# Shaping a nanobody against the glutamate mutase sigma subunit

Let us begin with an aspartate. It sits in a loop of our target, right beside a second aspartate, making an acidic patch in a site otherwise built from helices, loops and a little strand. The target is the sigma subunit of glutamate mutase from Alphaproteobacteria, and the binder is a nanobody. Every structure and outcome we discuss is computed, and none is measured.

Here is the target: MVDNAALPRATGAAINKTLITGVIGSDTHIVGNRILSIALENAGFKVIALGALTPAADFIKAAIETAADAILVSSLYGLGELDCRGFREQCIEAGLDDILLYVGGNLVVGKRSWEETERTFLGMGFDRAFPPGTRTDAVIDALNCDFTTRSALVSST

And here is the starting binder: QVQLQESGGGLVQAGGSLRLSCAASGTILRGLVMGWYRQAPGKQREWVAGILSKGPAGYADFVKGRFTISRDNAKNTVFLQMNSLKPEDTAVYYCNRVVGPYDGSGFPWGKGTQVTVSS

Predicted complex (target, then binder):
Amino acid sequence: MVDNAALPRATGAAINKTLITGVIGSDTHIVGNRILSIALENAGFKVIALGALTPAADFIKAAIETAADAILVSSLYGLGELDCRGFREQCIEAGLDDILLYVGGNLVVGKRSWEETERTFLGMGFDRAFPPGTRTDAVIDALNCDFTTRSALVSST
Amino acid sequence: QVQLQESGGGLVQAGGSLRLSCAASGTILRGLVMGWYRQAPGKQREWVAGILSKGPAGYADFVKGRFTISRDNAKNTVFLQMNSLKPEDTAVYYCNRVVGPYDGSGFPWGKGTQVTVSS
Repeated sequence: MVDNAALPRATGAAINKTLITGVIGSDTHIVGNRILSIALENAGFKVIALGALTPAADFIKAAIETAADAILVSSLYGLGELDCRGFREQCIEAGLDDILLYVGGNLVVGKRSWEETERTFLGMGFDRAFPPGTRTDAVIDALNCDFTTRSALVSST
Repeated sequence: QVQLQESGGGLVQAGGSLRLSCAASGTILRGLVMGWYRQAPGKQREWVAGILSKGPAGYADFVKGRFTISRDNAKNTVFLQMNSLKPEDTAVYYCNRVVGPYDGSGFPWGKGTQVTVSS
């Protein structure tokens, strides 16, 4: 654990945040993503839910059109590494350099540990990866934490 | 596999300056919030500074006005310019992603670079 006590404290971090949700690739499993989208709306976020069968380009197009603050990708077929490859680079090419990127779902392939899987997705440029079975309140807590941290950095300039 | 390599440390007199560098391989830093941390013997690693990809930077109070974080996204590198150094700045300095208080932990830590400030 790193001591972040010296990080500046943020105020008002979650207000007016727009989130893009969807299930990437050829994945038709939508129920968990819909549950996530509803929970995010109930927490006060504006959610643009793209549903299933969403190519990476559609996430990015939606984020541009809505000036989104974060993209939350679900992958449930076990093809997440392939489907998510290049995602951060596409965000950067589109001018979304600082957009928060999360990924979750059935991400573990074969006998890989969660720790190895997490490092793979973080190495692709996702800000967070969530293990299978992660509750929606944990995702909401992570969003609030990350938005608070970023707001604190801006405020301290 | 992500690897971070810190360099630029050394021995310097109080009031002096050093410029630290952090080079990354196995990832693109450009889209990430990056930061510098330091660890003195017997203490926890503590956040020093952070920078968003497009500019805004923040600093711990104990270094504000003396340190400047910057980045060169084309070279996949982050820097820490340290001016007006004090003996209490003596520590091993590390770079990593700036993440929240929970374990969405950053990349594997590098070896760091030793900064020693003599009085």

Numbering runs sequentially along each chain, with no antibody scheme. We compare each variant with the parent sequence, meaning the best design up to that point.

## 1. Gly31Ala + Ala57Thr

Gly31Ala + Ala57Thr renders the binder neither more nor less potent in the prediction. In CDR1, the new methyl group at position 31 rests on the target's Arg88, which glycine only grazed. In CDR2, threonine stays as peripheral as alanine was. Elsewhere, the binder's Leu52 and Ser53 gain packing, while its Thr27 lets go of the target's Gly123. Gains and losses may cancel, and we keep the parent sequence.

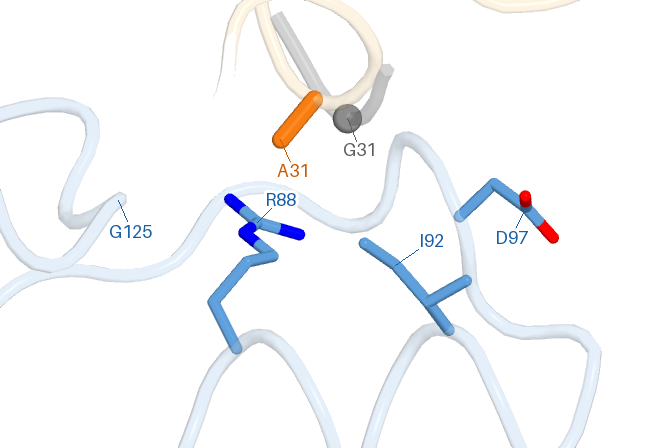
Gly31Ala near the target's Arg88, Ile92 and Asp97, with the old side chain in gray, the new one in orange and target residues in blue. These views use one predicted model apiece and draw its polar contacts as dashes; the description keeps to bonds found in a majority of the models.

## 2. Leu52Asn

If Leu52Asn is introduced, the predicted verdict is severe impairment. This CDR2 leucine lies against the target's Asp98 and the helical Leu153. With asparagine, the binder has no reliable placement. A shorter, polar amide is probably a poor partner for Leu153, and we discard it.

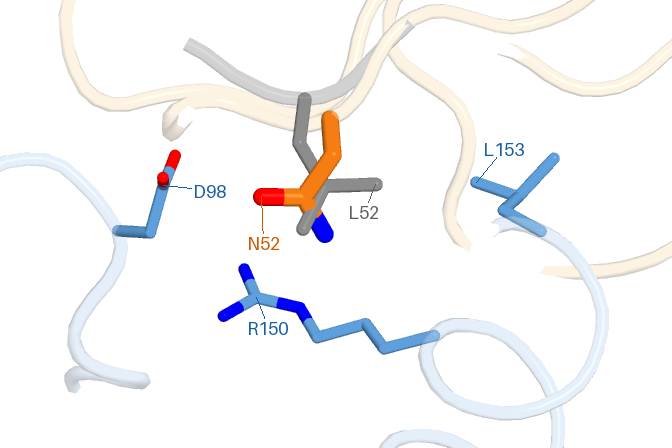
Leu52Asn, laid onto the earlier design's pose, with the target's Asp98, Arg150 and Leu153.

## 3. Gly104Gln

The binder is altered by Gly104Gln, and its modelled grip loosens. The CDR3 glycine only brushes the target's Glu118, yet glutamine leaves the pose uncertain. So faint a contact explains little. Perhaps the loop needs glycine's flexibility or small size, and glycine stays.

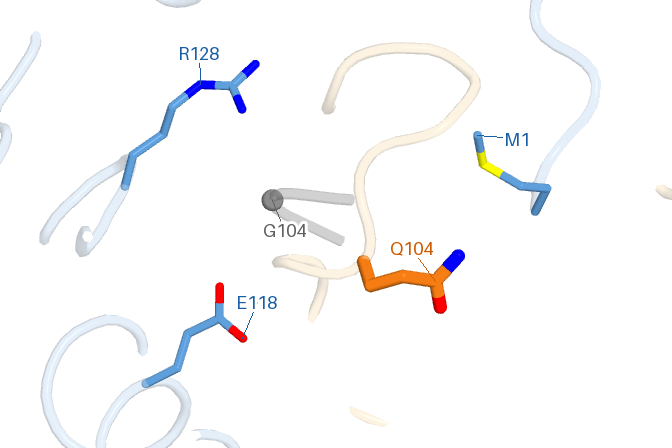
Gly104Gln, laid onto the earlier design's pose, with the target's Met1, Glu118 and Arg128.

## 4. Pro108Asp

With Pro108Asp in place, the binder is predicted to match the parent sequence. The CDR3 proline scarcely reaches the target's Arg119, whereas aspartate forms a salt bridge with it. But the pose moves. The binder's Arg97 gives up its packing and backbone hydrogen bond at the target's Asp127, bonds to the backbone of Leu122, and approaches the like-charged Arg88. That rearrangement may offset the bridge, and we keep proline.

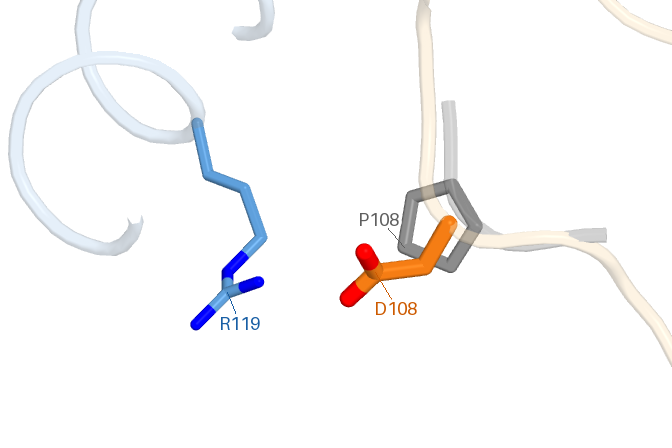
Pro108Asp beside the target's Arg119.

## 5. Arg97Met

We evaluate Arg97Met, which badly hurts computed binding. This CDR3 arginine hydrogen-bonds to the backbone of the target's Phe126 and Asp127, and it also packs against Asp127 and forms a salt bridge with it. Methionine is long and flexible too, but lacks the charged, hydrogen-donating tip. That likely explains why no convincing pose emerges. Arginine stays.

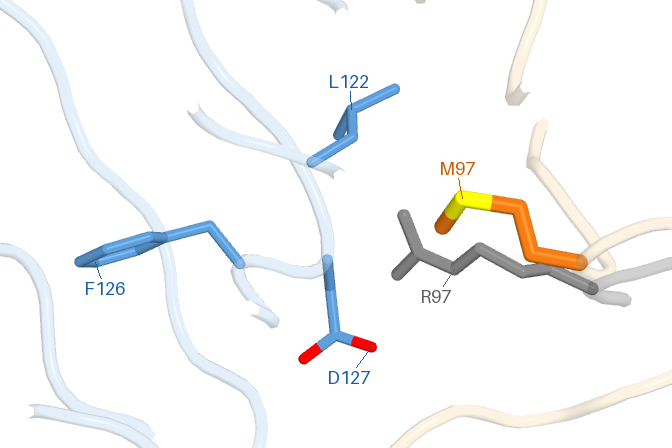
Arg97Met with the target's Leu122, Phe126 and Asp127.

## 6. Pro108Arg

Pro108Arg leaves the binder's predicted potency about where it was. Where proline made marginal contact, we now have a positive charge near the target's positive Arg119. Since neither charge changes the outcome at this position, it may be exposed enough for water to soften both attraction and repulsion. The parent sequence stands.

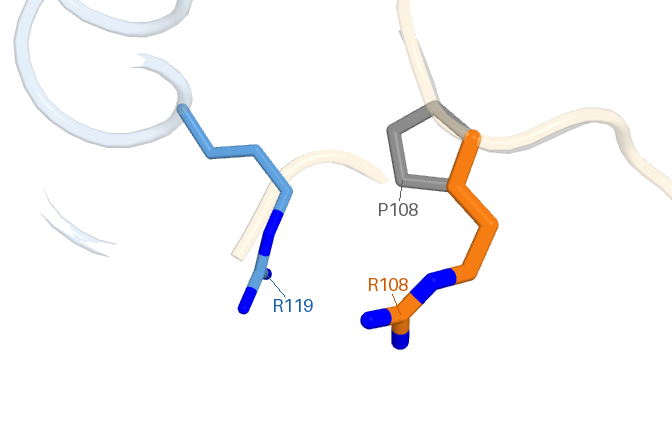
Pro108Arg beside the target's Arg119.

## 7. Arg30Pro + Leu32Asp

If Arg30Pro + Leu32Asp is introduced, we expect binding to suffer greatly. In the parent's CDR1, Arg30 lies on the target's Ile92 and pairs with its Asp97, while Leu32 covers its Gly125. The variant cannot be placed with confidence. Proline could distort the loop, and aspartate could be unwelcome near the target's acidic loops. We cannot separate these effects, and we carry neither substitution forward.

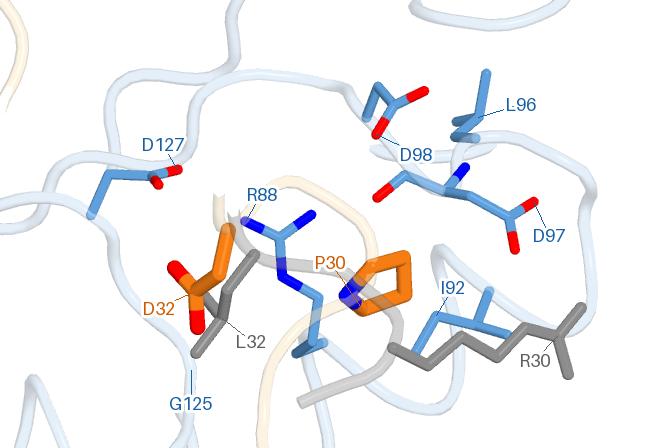
Arg30Pro + Leu32Asp, laid onto the earlier design's pose, with target residues including Ile92, Asp97, Gly125 and Asp127.

## 8. Arg97Phe

Altering the binder by Arg97Phe greatly loosens its predicted grip. An aromatic ring cannot reproduce arginine's salt bridge to the target's Asp127 or its hydrogen bonds to the backbone there, and again no dependable pose appears. Together with methionine, this suggests that bulk is no substitute for polar chemistry here. We retain arginine.

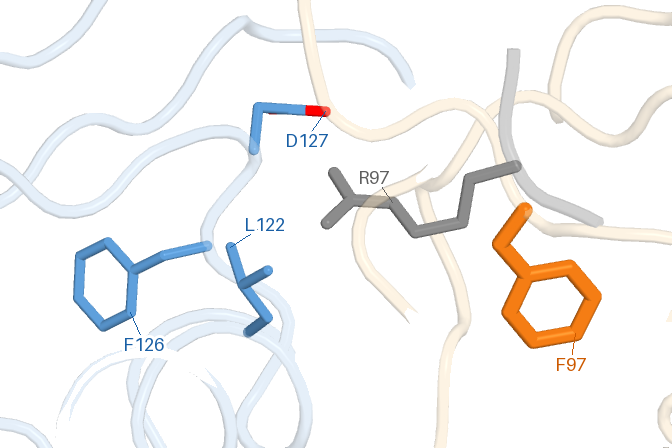
Arg97Phe, laid onto the earlier design's pose, with the target's Leu122, Phe126 and Asp127.

## 9. Arg30Lys

With Arg30Lys in place, the modelled binder performs about as well as the parent sequence. Lysine still lies against the target's Ile92, but the salt bridge to its Asp97 disappears. That bridge seems dispensable, at least while a long, positive side chain remains. The parent sequence is unchanged.

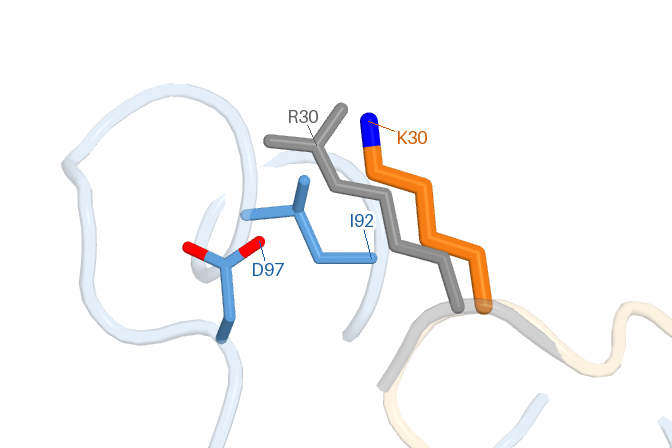
Arg30Lys with the target's Ile92 and Asp97.

## 10. Val33Ile

We evaluate Val33Ile, which neither helps nor hurts predicted binding. Both branched side chains, here in CDR1, lean on the target's helical Arg150. The extra carbon finds no new partner, and some contacts slip elsewhere, including that of the binder's Pro56 with the target's Val154. We keep valine.

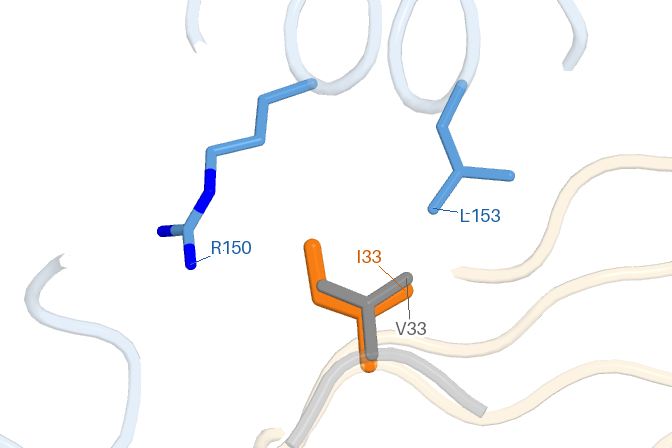
Val33Ile with the target's Arg150 and Leu153.

## 11. Lys54Ser

Lys54Ser renders the binder more potent in the prediction. The CDR2 lysine packs on the target's Asp97, forms a salt bridge with it, and hydrogen-bonds to the backbone of Gly95. Serine gives all this up. It keeps the binder's backbone hydrogen bond to the target's Asp98 and adds a side-chain bond to the same aspartate. The binder's Val98 also settles against the target's Leu7.

Why might this trade pay? A short hydroxyl side chain probably loses less freedom on binding than a long lysine does. This variant becomes the parent sequence.

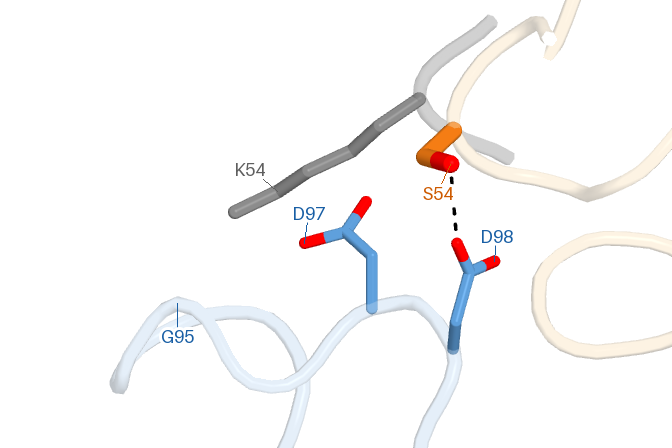
Lys54Ser with the target's Gly95, Asp97 and Asp98.

## 12. Gly100Tyr

If Gly100Tyr is introduced, the computed verdict is improvement. The CDR3 glycine only skims the target's Asn4, Leu7, Cys145 and Thr149. Tyrosine reaches the target's Arg9, in the loop near the N-terminus, both packing against it and hydrogen-bonding to it. An aromatic ring with a polar tip suits arginine, and plausibly fills space that glycine leaves empty. We carry it forward alongside Ser54.

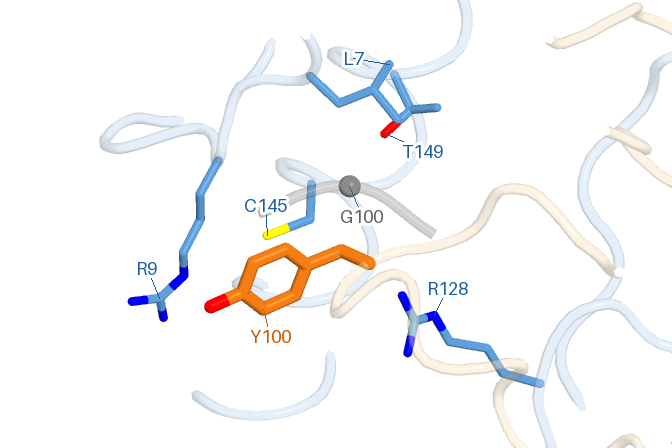
Gly100Tyr with the target's Leu7, Arg9, Arg128, Cys145 and Thr149.

## 13. Leu52Met + Ser105Gly

The binder is altered by Leu52Met + Ser105Gly, and its predicted grip tightens. Methionine preserves leucine's packing on the target's Asp98 and Leu153 and extends it to Arg150. At position 105 in CDR3, glycine is as loosely associated with the target's Leu122 as serine was. The framework's Arg45 and Trp109 lose contacts with the target's N-terminus.

Methionine's reach is an appealing explanation, but glycine could also relax the loop, and no variant isolates either. Both enter the parent sequence.

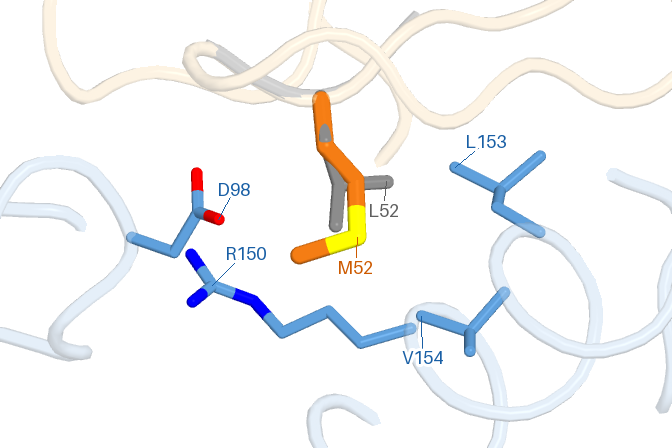
Leu52Met with the target's Asp98, Arg150, Leu153 and Val154.

## 14. Met52Gly

With Met52Gly in place, the binder is predicted to fall far below the parent sequence. Glycine removes the side chain that spans the target's Asp98, Arg150 and Leu153, and the pose is no longer well defined. Leucine and methionine support this interface while asparagine and glycine do not, so we infer a need for nonpolar bulk. Methionine stays.

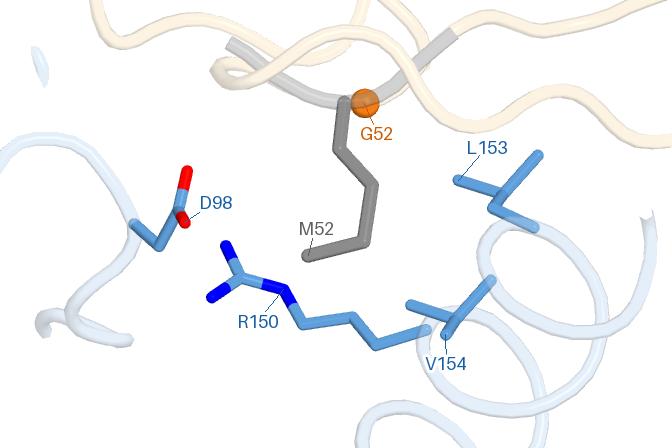
Met52Gly with the target's Asp98, Arg150, Leu153 and Val154.

## 15. Tyr59Leu

We evaluate Tyr59Leu, which makes little difference to computed binding. Neither side chain at this CDR2 position makes lasting contact with the target. The framework's Arg45 picks up contacts with the target's N-terminus, while the binder's Val98 leaves the target's Leu7, with no net benefit. We keep tyrosine.

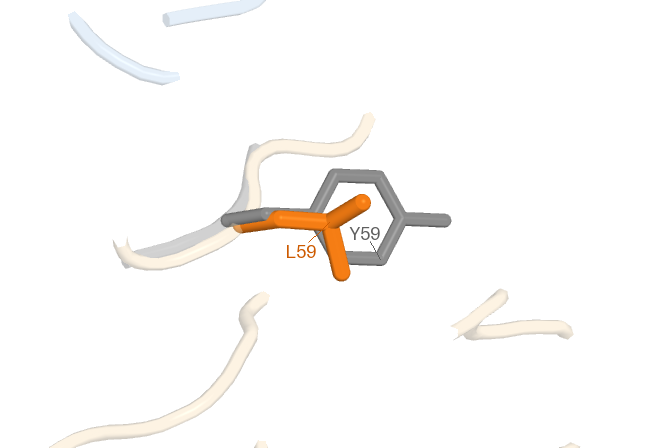
Tyr59Leu, with no target residue close enough to be drawn.

## What this target wants

The best design carries Leu52Met + Lys54Ser + Gly100Tyr + Ser105Gly. It is predicted to bind far better than the starting binder, with a confidently modelled interface.

Here is its sequence: QVQLQESGGGLVQAGGSLRLSCAASGTILRGLVMGWYRQAPGKQREWVAGIMSSGPAGYADFVKGRFTISRDNAKNTVFLQMNSLKPEDTAVYYCNRVVYPYDGGGFPWGKGTQVTVSS

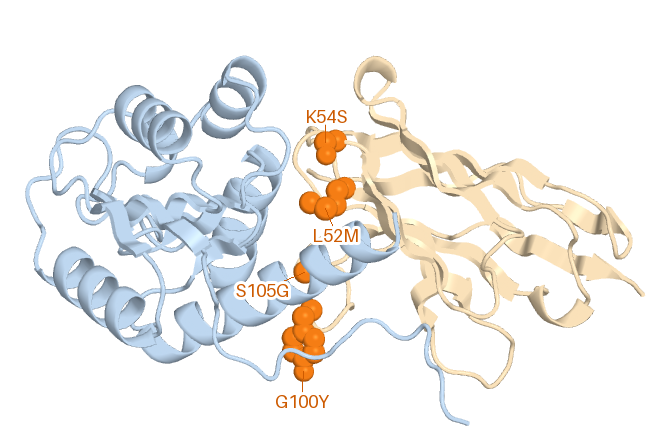
The whole final complex, with the target in pale blue, the binder in pale orange and side chains that differ from the start as orange spheres.

In CDR2, the predictions favor a sizeable nonpolar side chain at binder position 52, against the target's Asp98, Arg150 and Leu153. Beside it they favor small hydrogen-bonding residues, with Ser53 and Ser54 engaging the target's Asp97 and Asp98, the pair we began with.

In CDR3, they favor arginine at 97, which in the final model packs on the target's Asp127 and bonds to its backbone. They also favor tyrosine at 100, now lying against the target's Arg9 and Cys145. The binder's Val98 and Tyr102 add packing on the target's Leu7, and its Phe107 on Leu122. In CDR1, arginine or lysine at 30 can cover the target's Ile92, and valine or isoleucine at 33 can rest on its Arg150.

The predictions argue against asparagine or glycine at 52, nonpolar replacements at 97, glutamine at 104, and proline at 30 combined with aspartate at 32. Nor do they reward every salt bridge: adding one at 108 brings no gain, while trading one at 54 for a short hydrogen bond does.